Researcher: How does a small protein grip a surface where greasy helical side chains lie beside a polar, charged loop? That is the problem posed by this site on a DUF4325 domain-containing protein from Myroides.

The target sequence is: MKKIEIQVGDVLVELKFGYGVLRRLSEKWKINSINGVFERFGSFQNKDELGFDQLSTFGDLVQASASNAGFDLDSDDAVDALMVNPEKMQEIVLEFMKSLPKSNEDQKKKQLK

The starting minibinder, 86 residues long, is: SIVKFSYEQYVSILRGFERSIATLKRQYAEAEKRGDEKALATLRFAIYLQMALRDYFEALFTEFMLENGKTEADAQAVSDALAAEN

This is the structural model for those sequences.
Amino acid sequence: MKKIEIQVGDVLVELKFGYGVLRRLSEKWKINSINGVFERFGSFQNKDELGFDQLSTFGDLVQASASNAGFDLDSDDAVDALMVNPEKMQEIVLEFMKSLPKSNEDQKKKQLK
Amino acid sequence: SIVKFSYEQYVSILRGFERSIATLKRQYAEAEKRGDEKALATLRFAIYLQMALRDYFEALFTEFMLENGKTEADAQAVSDALAAEN
Repeated sequence: MKKIEIQVGDVLVELKFGYGVLRRLSEKWKINSINGVFERFGSFQNKDELGFDQLSTFGDLVQASASNAGFDLDSDDAVDALMVNPEKMQEIVLEFMKSLPKSNEDQKKKQLK
Repeated sequence: SIVKFSYEQYVSILRGFERSIATLKRQYAEAEKRGDEKALATLRFAIYLQMALRDYFEALFTEFMLENGKTEADAQAVSDALAAEN
């Protein structure tokens, strides 16, 4: 996985992506399905302004990624650190999405043909 | 794909992101005219977040289309049409 680090105060916090982020988000949001987690990200369509639910969702993503790397990071502190750096925020979201595993069942179906 | 949405769900999600991005970009242009640096920072963050999510759902939609016997060009045509609505 690509390693991303963010500066939060005096601490350089590492982010680690992959399944561990999905699991941590599912636990925090009490959403027990992969589709449900993605539906939460998809629910931000048709927004005319930046909302606190979007900010908290992004902060939770970064917090889960930090926890997956062994760092204790408050969700609001993550938002504060990245509000002034949208290019880094975009990088984080993109790397998270790239890190998601492909289904082994899709590979098994192709093999059984 | 580990994500299971219908064609209609993908189109609805993508249409919504395109509409939001267009609205935020118009608000950004207005904030530029009035020199509101705090609004510009907030709007840039919102736009970049929406675009990142839109780009990801477009990739999932393309994968969905390929799994259903369509081409990347077919998926791109749908995505382009949705963006052009704004």

Modeller: It has to cover nonpolar surface while replacing the hydrogen bonds that buried polar groups would otherwise make with water. All structures and binding changes here are computed, with no measurement to confirm them. Each design is compared with the parent sequence, meaning the best so far, and every swap is in the binder.

Researcher: What does V3L do?

Modeller: V3, in the binder's opening loop, rests against target F38. The swap is predicted to diminish binding. No reliable bound structure emerges, so I can only suggest that the longer leucine fits less well beside that ring.

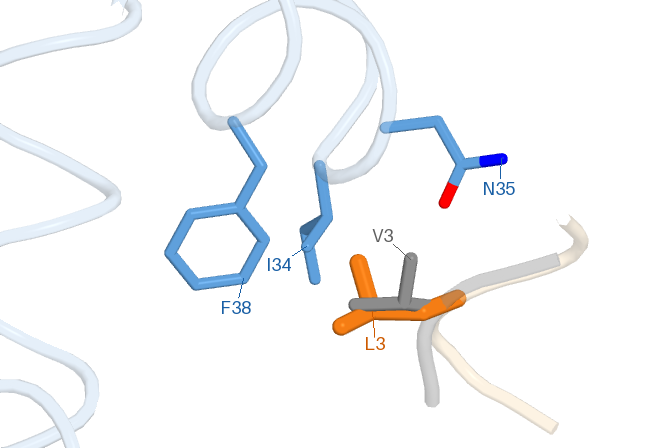
V3L near target I34, N35 and F38, with the old side chain gray, the new one orange and target residues blue. The close-ups each come from a single predicted structure, whose polar contacts are dashed; the discussion ignores those that don't recur across predictions.

Researcher: And I2F with G16S?

Modeller: Binder I2 contacts target I34 and K102, while G16, in helix 1, shares a backbone hydrogen bond with target N46. Computed binding goes down, and the binder's placement is uncertain. Either larger side chain might crowd its neighbors.

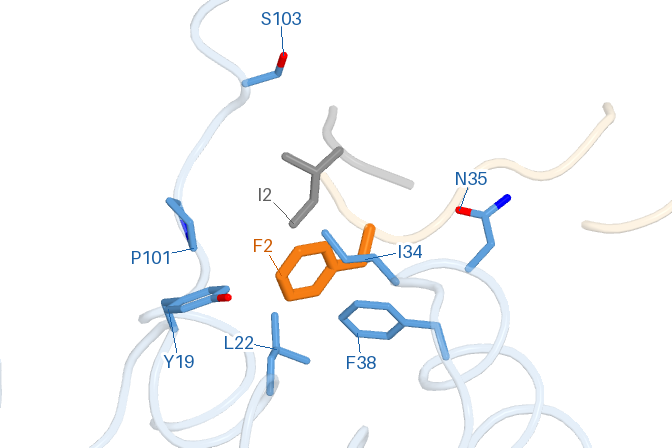
I2F overlaid on the parent's pose, near target I34, F38 and P101.

Researcher: What about L24H and T42L?

Modeller: L24, in helix 1, grazes target K47, D48 and E49, and T42, in helix 2, grazes target L50. Predicted binding is essentially unchanged, so neither is kept. H24 still makes only light contact. L42 reaches target M83, but binder F17 loses target Q45, perhaps offsetting that.

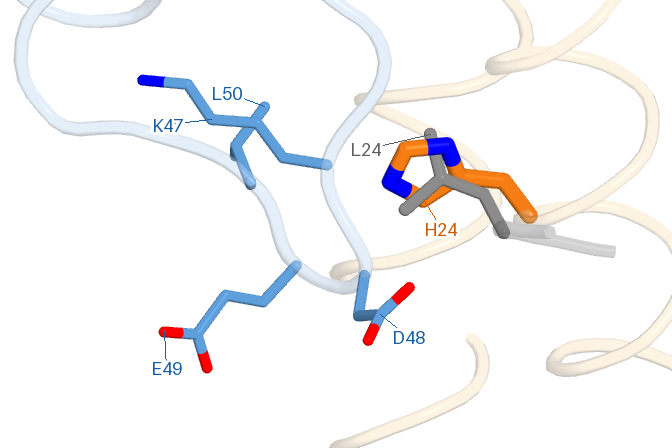
L24H beside target K47, D48, E49 and L50.

Researcher: How do F45L and F57T fare?

Modeller: Both sit in helix 2, F45 against target L50, L55, M83 and M89, and F57 against target F41 and G42. The calculation disfavors the pair and gives no dependable structure. Smaller side chains probably leave nonpolar surface uncovered, though either swap could be responsible.

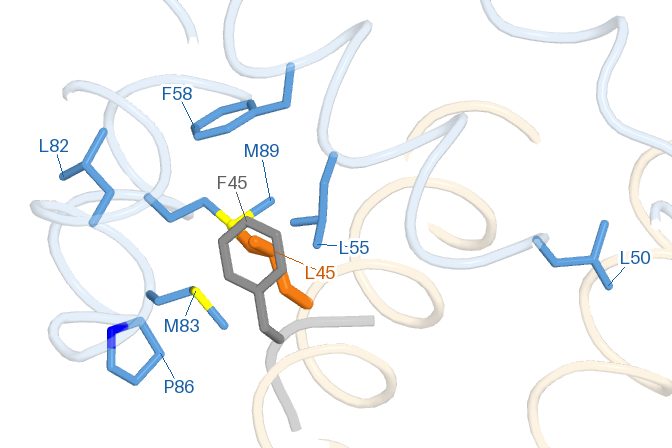
F45L among target L50, L55, M83 and M89.

Researcher: Take K4A with I13E.

Modeller: The backbone of binder K4 hydrogen-bonds to target N35, and I13, in helix 1, skims target G42 and Q45. Together the swaps are predicted to diminish binding. The new contacts are unresolved. Alanine can keep a backbone bond, so the shift toward negative charge may matter near this acidic surface.

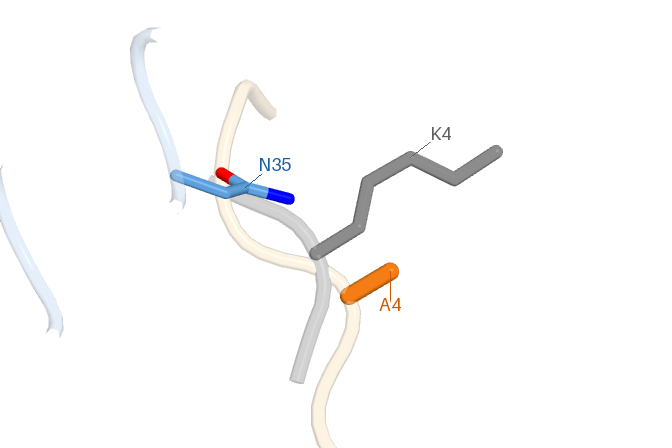
K4A next to target N35.

Researcher: What happens with F45W and F57A?

Modeller: F45 occupies the target's leucine and methionine patch, and F57 covers target F41 and G42. Computed binding goes down, with no trustworthy arrangement to inspect. Tryptophan may be too bulky, alanine too small, or both.

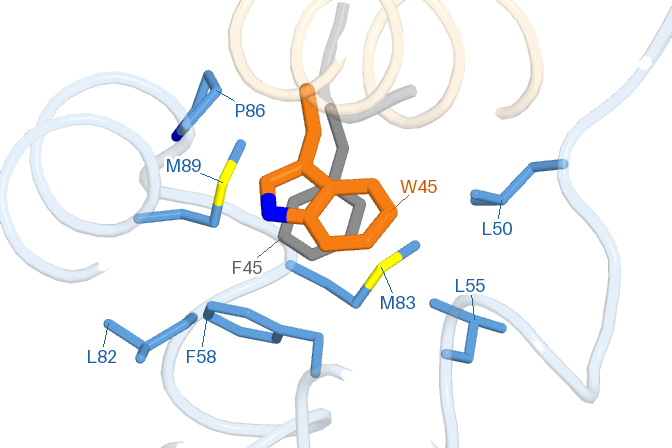
F45W superimposed on the parent's pose, amid target L50, L55, M83 and M89.

Researcher: And I2E plus V3M?

Modeller: These loop residues touch target I34, K102 and F38. This design is disfavored by the calculation, and its geometry is unclear. Glutamate could pair with target K102, but it would plausibly sacrifice nonpolar contact with I34, and methionine may carry its own cost.

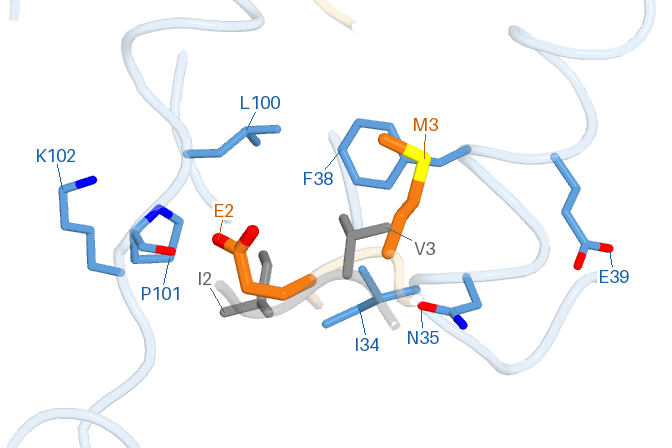
I2E and V3M laid onto the parent's pose, near target I34, F38 and K102.

Researcher: What of R19F with F45V?

Modeller: R19, in helix 1, hydrogen-bonds to target N46, while F45 lies in the patch around target M83. The pair is predicted to diminish binding. Without a credible complex I rely on chemistry: phenylalanine cannot make arginine's side-chain hydrogen bonds, and valine fills less space than a ring.

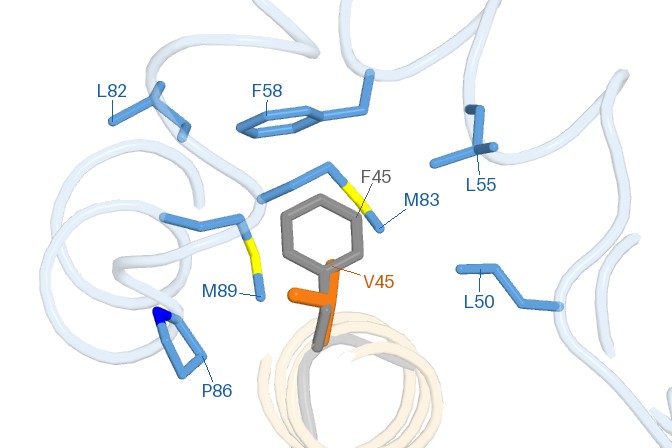
F45V placed on the parent's pose, with target L50, L55, M83 and M89.

Researcher: What does R44Y do alone?

Modeller: R44, in helix 2, leans on target P86. Computed binding goes down, and tyrosine's position cannot be trusted. Losing a positive charge near target E87 might matter, but the contacts do not establish a cause.

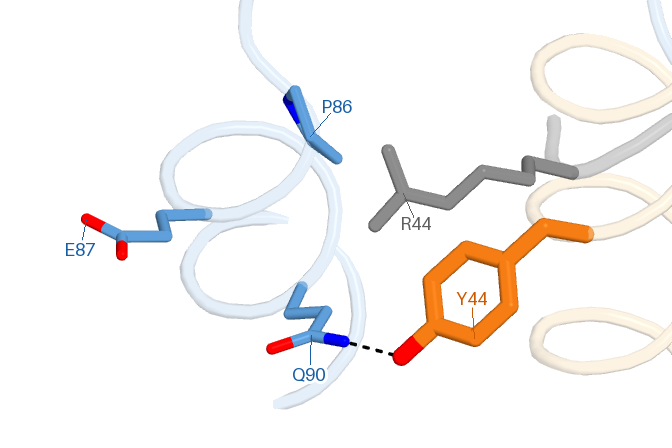
R44Y beside target P86, E87 and Q90.

Researcher: Consider F17V and F45N.

Modeller: F17, in helix 1, lies over target G42, F44 and Q45, and F45 covers the patch around target L55. The calculation disfavors this design, leaving its placement unsettled. Both rings disappear and a polar amide faces greasy surroundings, any of which could hurt.

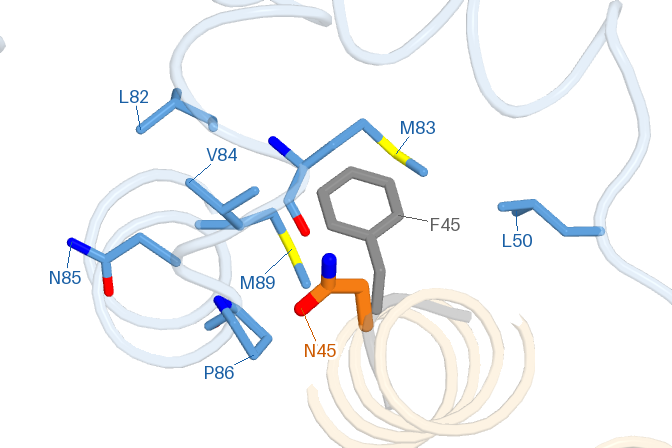
F45N overlaid on the parent's pose, near target L50, M83, P86 and M89.

Researcher: How about S1V and E67D?

Modeller: Neither S1, at the binder's tip, nor E67, in helix 2, touches the target consistently. The swaps are predicted to diminish binding. There is no reliable new structure, and the old contacts offer no explanation.

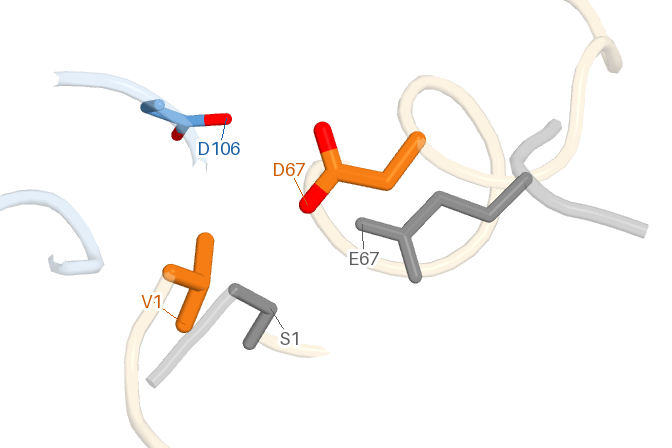
E67D and S1V with target D106.

Researcher: And G16F with Q27D?

Modeller: Both helix 1 residues hydrogen-bond to the target loop's backbone, G16 at N46 and Q27 at D48. Computed binding goes down. The bound geometry is doubtful, but a ring could obstruct the close backbone approach, and aspartate, lacking glutamine's donor group, could also repel target D48.

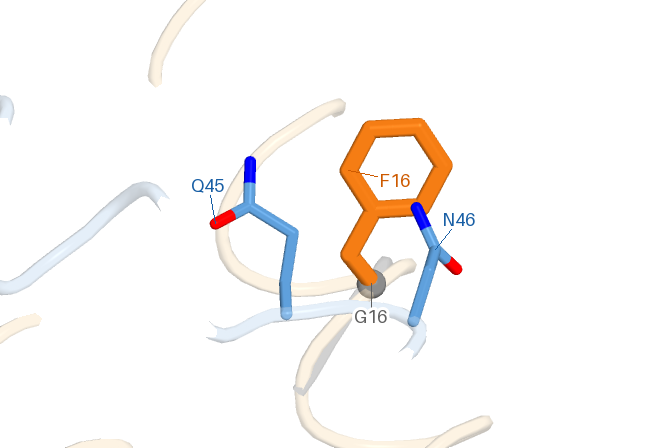
G16F superimposed on the parent's pose, beside target Q45 and N46.

Researcher: What comes of L24F and A59Y?

Modeller: L24 only brushes target K47, D48 and E49, and A59, in helix 2, has no steady partner. The pair is predicted to boost binding and enters the parent sequence. F24 now presses against those loop residues, and Y59 reaches target M97. Binder I2, F5 and L60 also gain contacts with target P101, N35 and F38, respectively. Larger rings probably close gaps at the interface's edges, though neither swap can take sole credit.

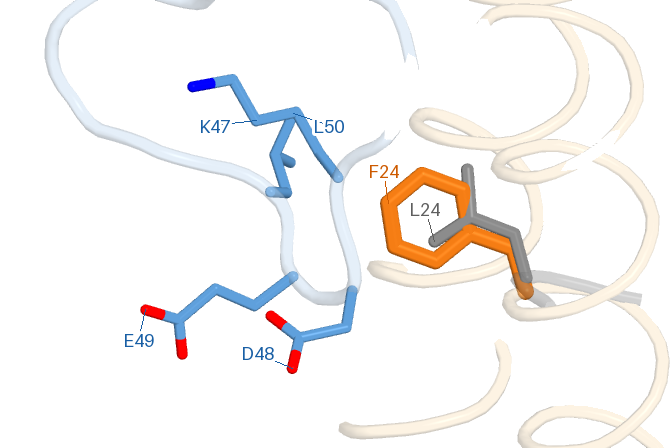
L24F alongside target K47, D48, E49 and L50.

Researcher: From that parent sequence, what does F5L do?

Modeller: F5, in the opening loop, spans target N35, F38 and E39. The calculation disfavors leucine, so F5 stays. L5 retains only E39, and binder L60 also loses target F38, suggesting that the ring helps organize this cluster.

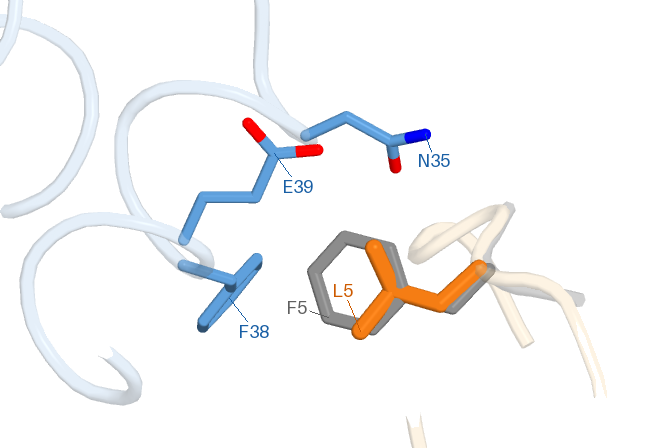
F5L near target N35, F38 and E39.

Researcher: What about L49V with Q50M?

Modeller: In helix 2, L49 contacts target M89, while Q50 hydrogen-bonds to target Q54 and the backbone of F44. Computed binding goes down, and both swaps are dropped. V49 touches target F58 instead, and M50 rests on F44 without either hydrogen bond. Those lost bonds are a likely cost, although the shorter valine may contribute.

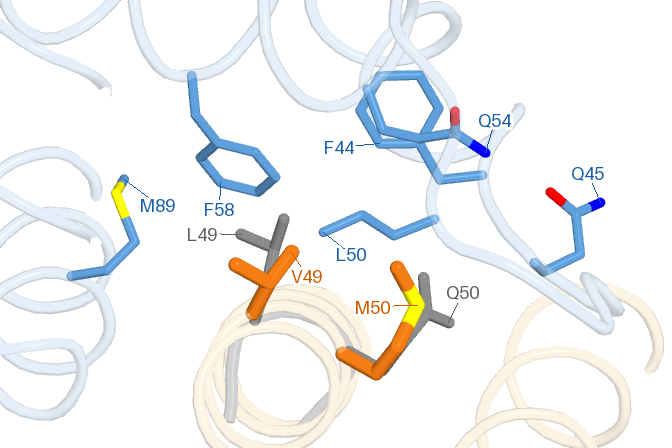
L49V and Q50M among target F44, Q54, F58 and M89.

Researcher: And I13Y?

Modeller: I13 makes glancing contact with target G42 and Q45. Tyrosine is favored by the calculation and joins the parent sequence. It settles onto G42, and binder F45 gains target P86. Glycine leaves an exposed stretch of helix that a flat ring plausibly covers better than isoleucine does.

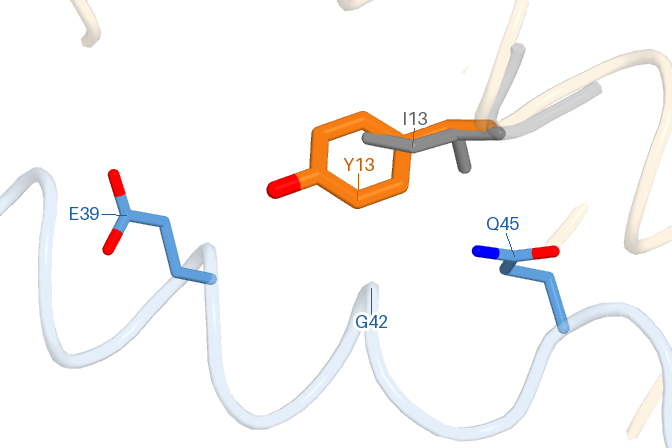
I13Y beside target E39, G42 and Q45.

Researcher: How does Y59F compare?

Modeller: In this parent's model, Y59 just grazes target K102. Computed binding holds about level, so tyrosine remains. F59 contacts target M97, while binder E67 comes near the similarly charged target D106. Those effects may cancel, or the hydroxyl may simply matter little.

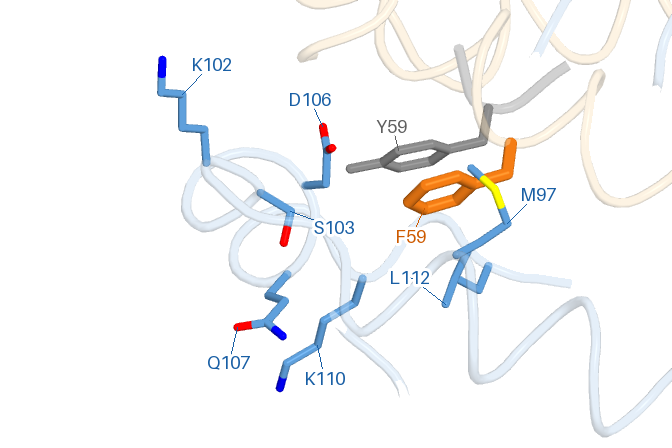
Y59F with target M97, K102 and D106.

Researcher: What does E72D do?

Modeller: E72, in helix 3, has no persistent target contact. The calculation shows no real preference, and the parent sequence stands. Aspartate finds no partner either, although binder A52 picks up target Q90. Keeping the same charge outside the interface probably disturbs little.

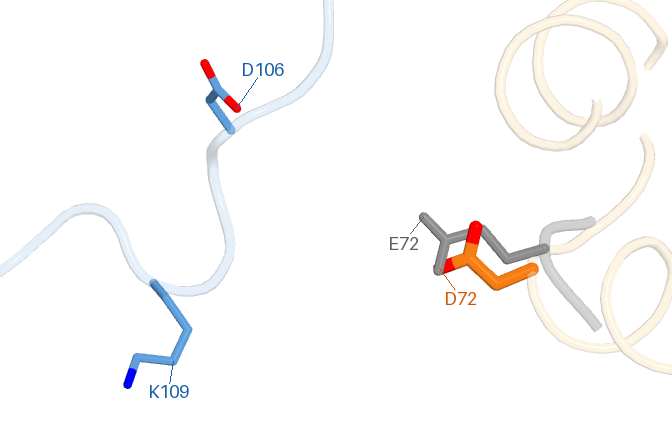
E72D shown with target D106 and K109.

Researcher: And M51R with Y56G?

Modeller: Both are in helix 2, where M51 skims target Q90 and Y56 lies against target F38, M97 and L100. Computed binding goes up by a large margin, and both swaps are kept. R51 has no steady partner, and G56 only brushes target V93 and M97. Binder L49 gains target Q54 and F58, and A52 gains M89, while binder R44, F45 and Y48 each give up some contact. Removing the bulky ring may let the helix seat better, despite glycine's usual cost to helix stability, but arginine's share cannot be separated.

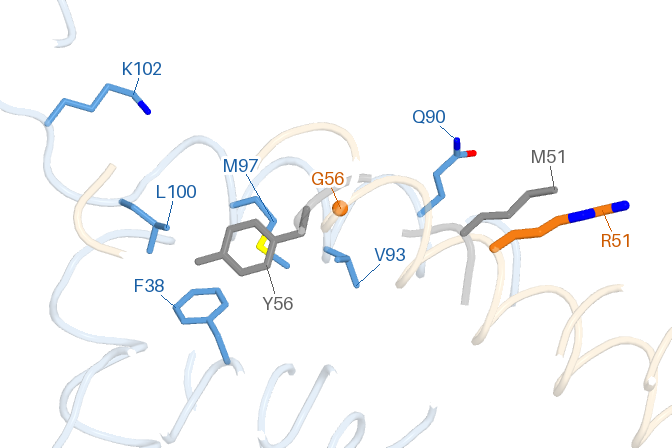
Y56G and M51R near target F38, Q90, V93, M97 and L100.

Researcher: Which design comes out best overall?

Modeller: The one carrying I13Y, L24F, M51R, Y56G and A59Y. It is predicted to bind far better than the start, with a confidently modelled interface.

Its sequence is: SIVKFSYEQYVSYLRGFERSIATFKRQYAEAEKRGDEKALATLRFAIYLQRALRDGFEYLFTEFMLENGKTEADAQAVSDALAAEN

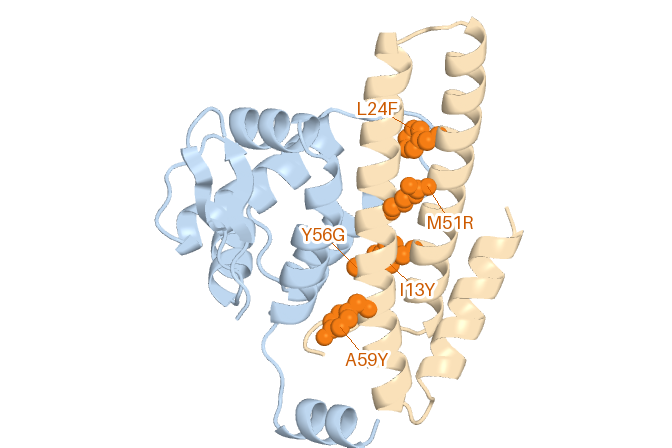
The whole final complex, with the target pale blue, the binder pale orange and side chains that differ from the start as orange spheres.

Researcher: So what does this target want from a binder?

Modeller: The predictions favor nonpolar coverage of its helices. Binder I2, V3 and F5 gather around target I34 and F38, binder F17, L53 and F57 cover target F41 through F44, and binder F45 and L49 meet the patch around target M89. Every design replacing F45 is disfavored, though each carries another swap.

Along the target's loop, the calculation favors keeping the backbone hydrogen bonds made by binder G16, S20, Q27 and Q50, which suggests small residues at the first two and amides at the others. It also favors tyrosine at binder position 13, aromatic rings at 24 and 59 together, and glycine at 56 paired with arginine at 51.

The predictions argue against shrinking the ring at binder position 5 or putting leucine at 3 or tyrosine at 44. Less certainly, since those swaps come in pairs, they argue against acids at 2, 13 and 27. Overall, they favor bulk where it appears to close a gap, and room where helix 2 may need to sit closer.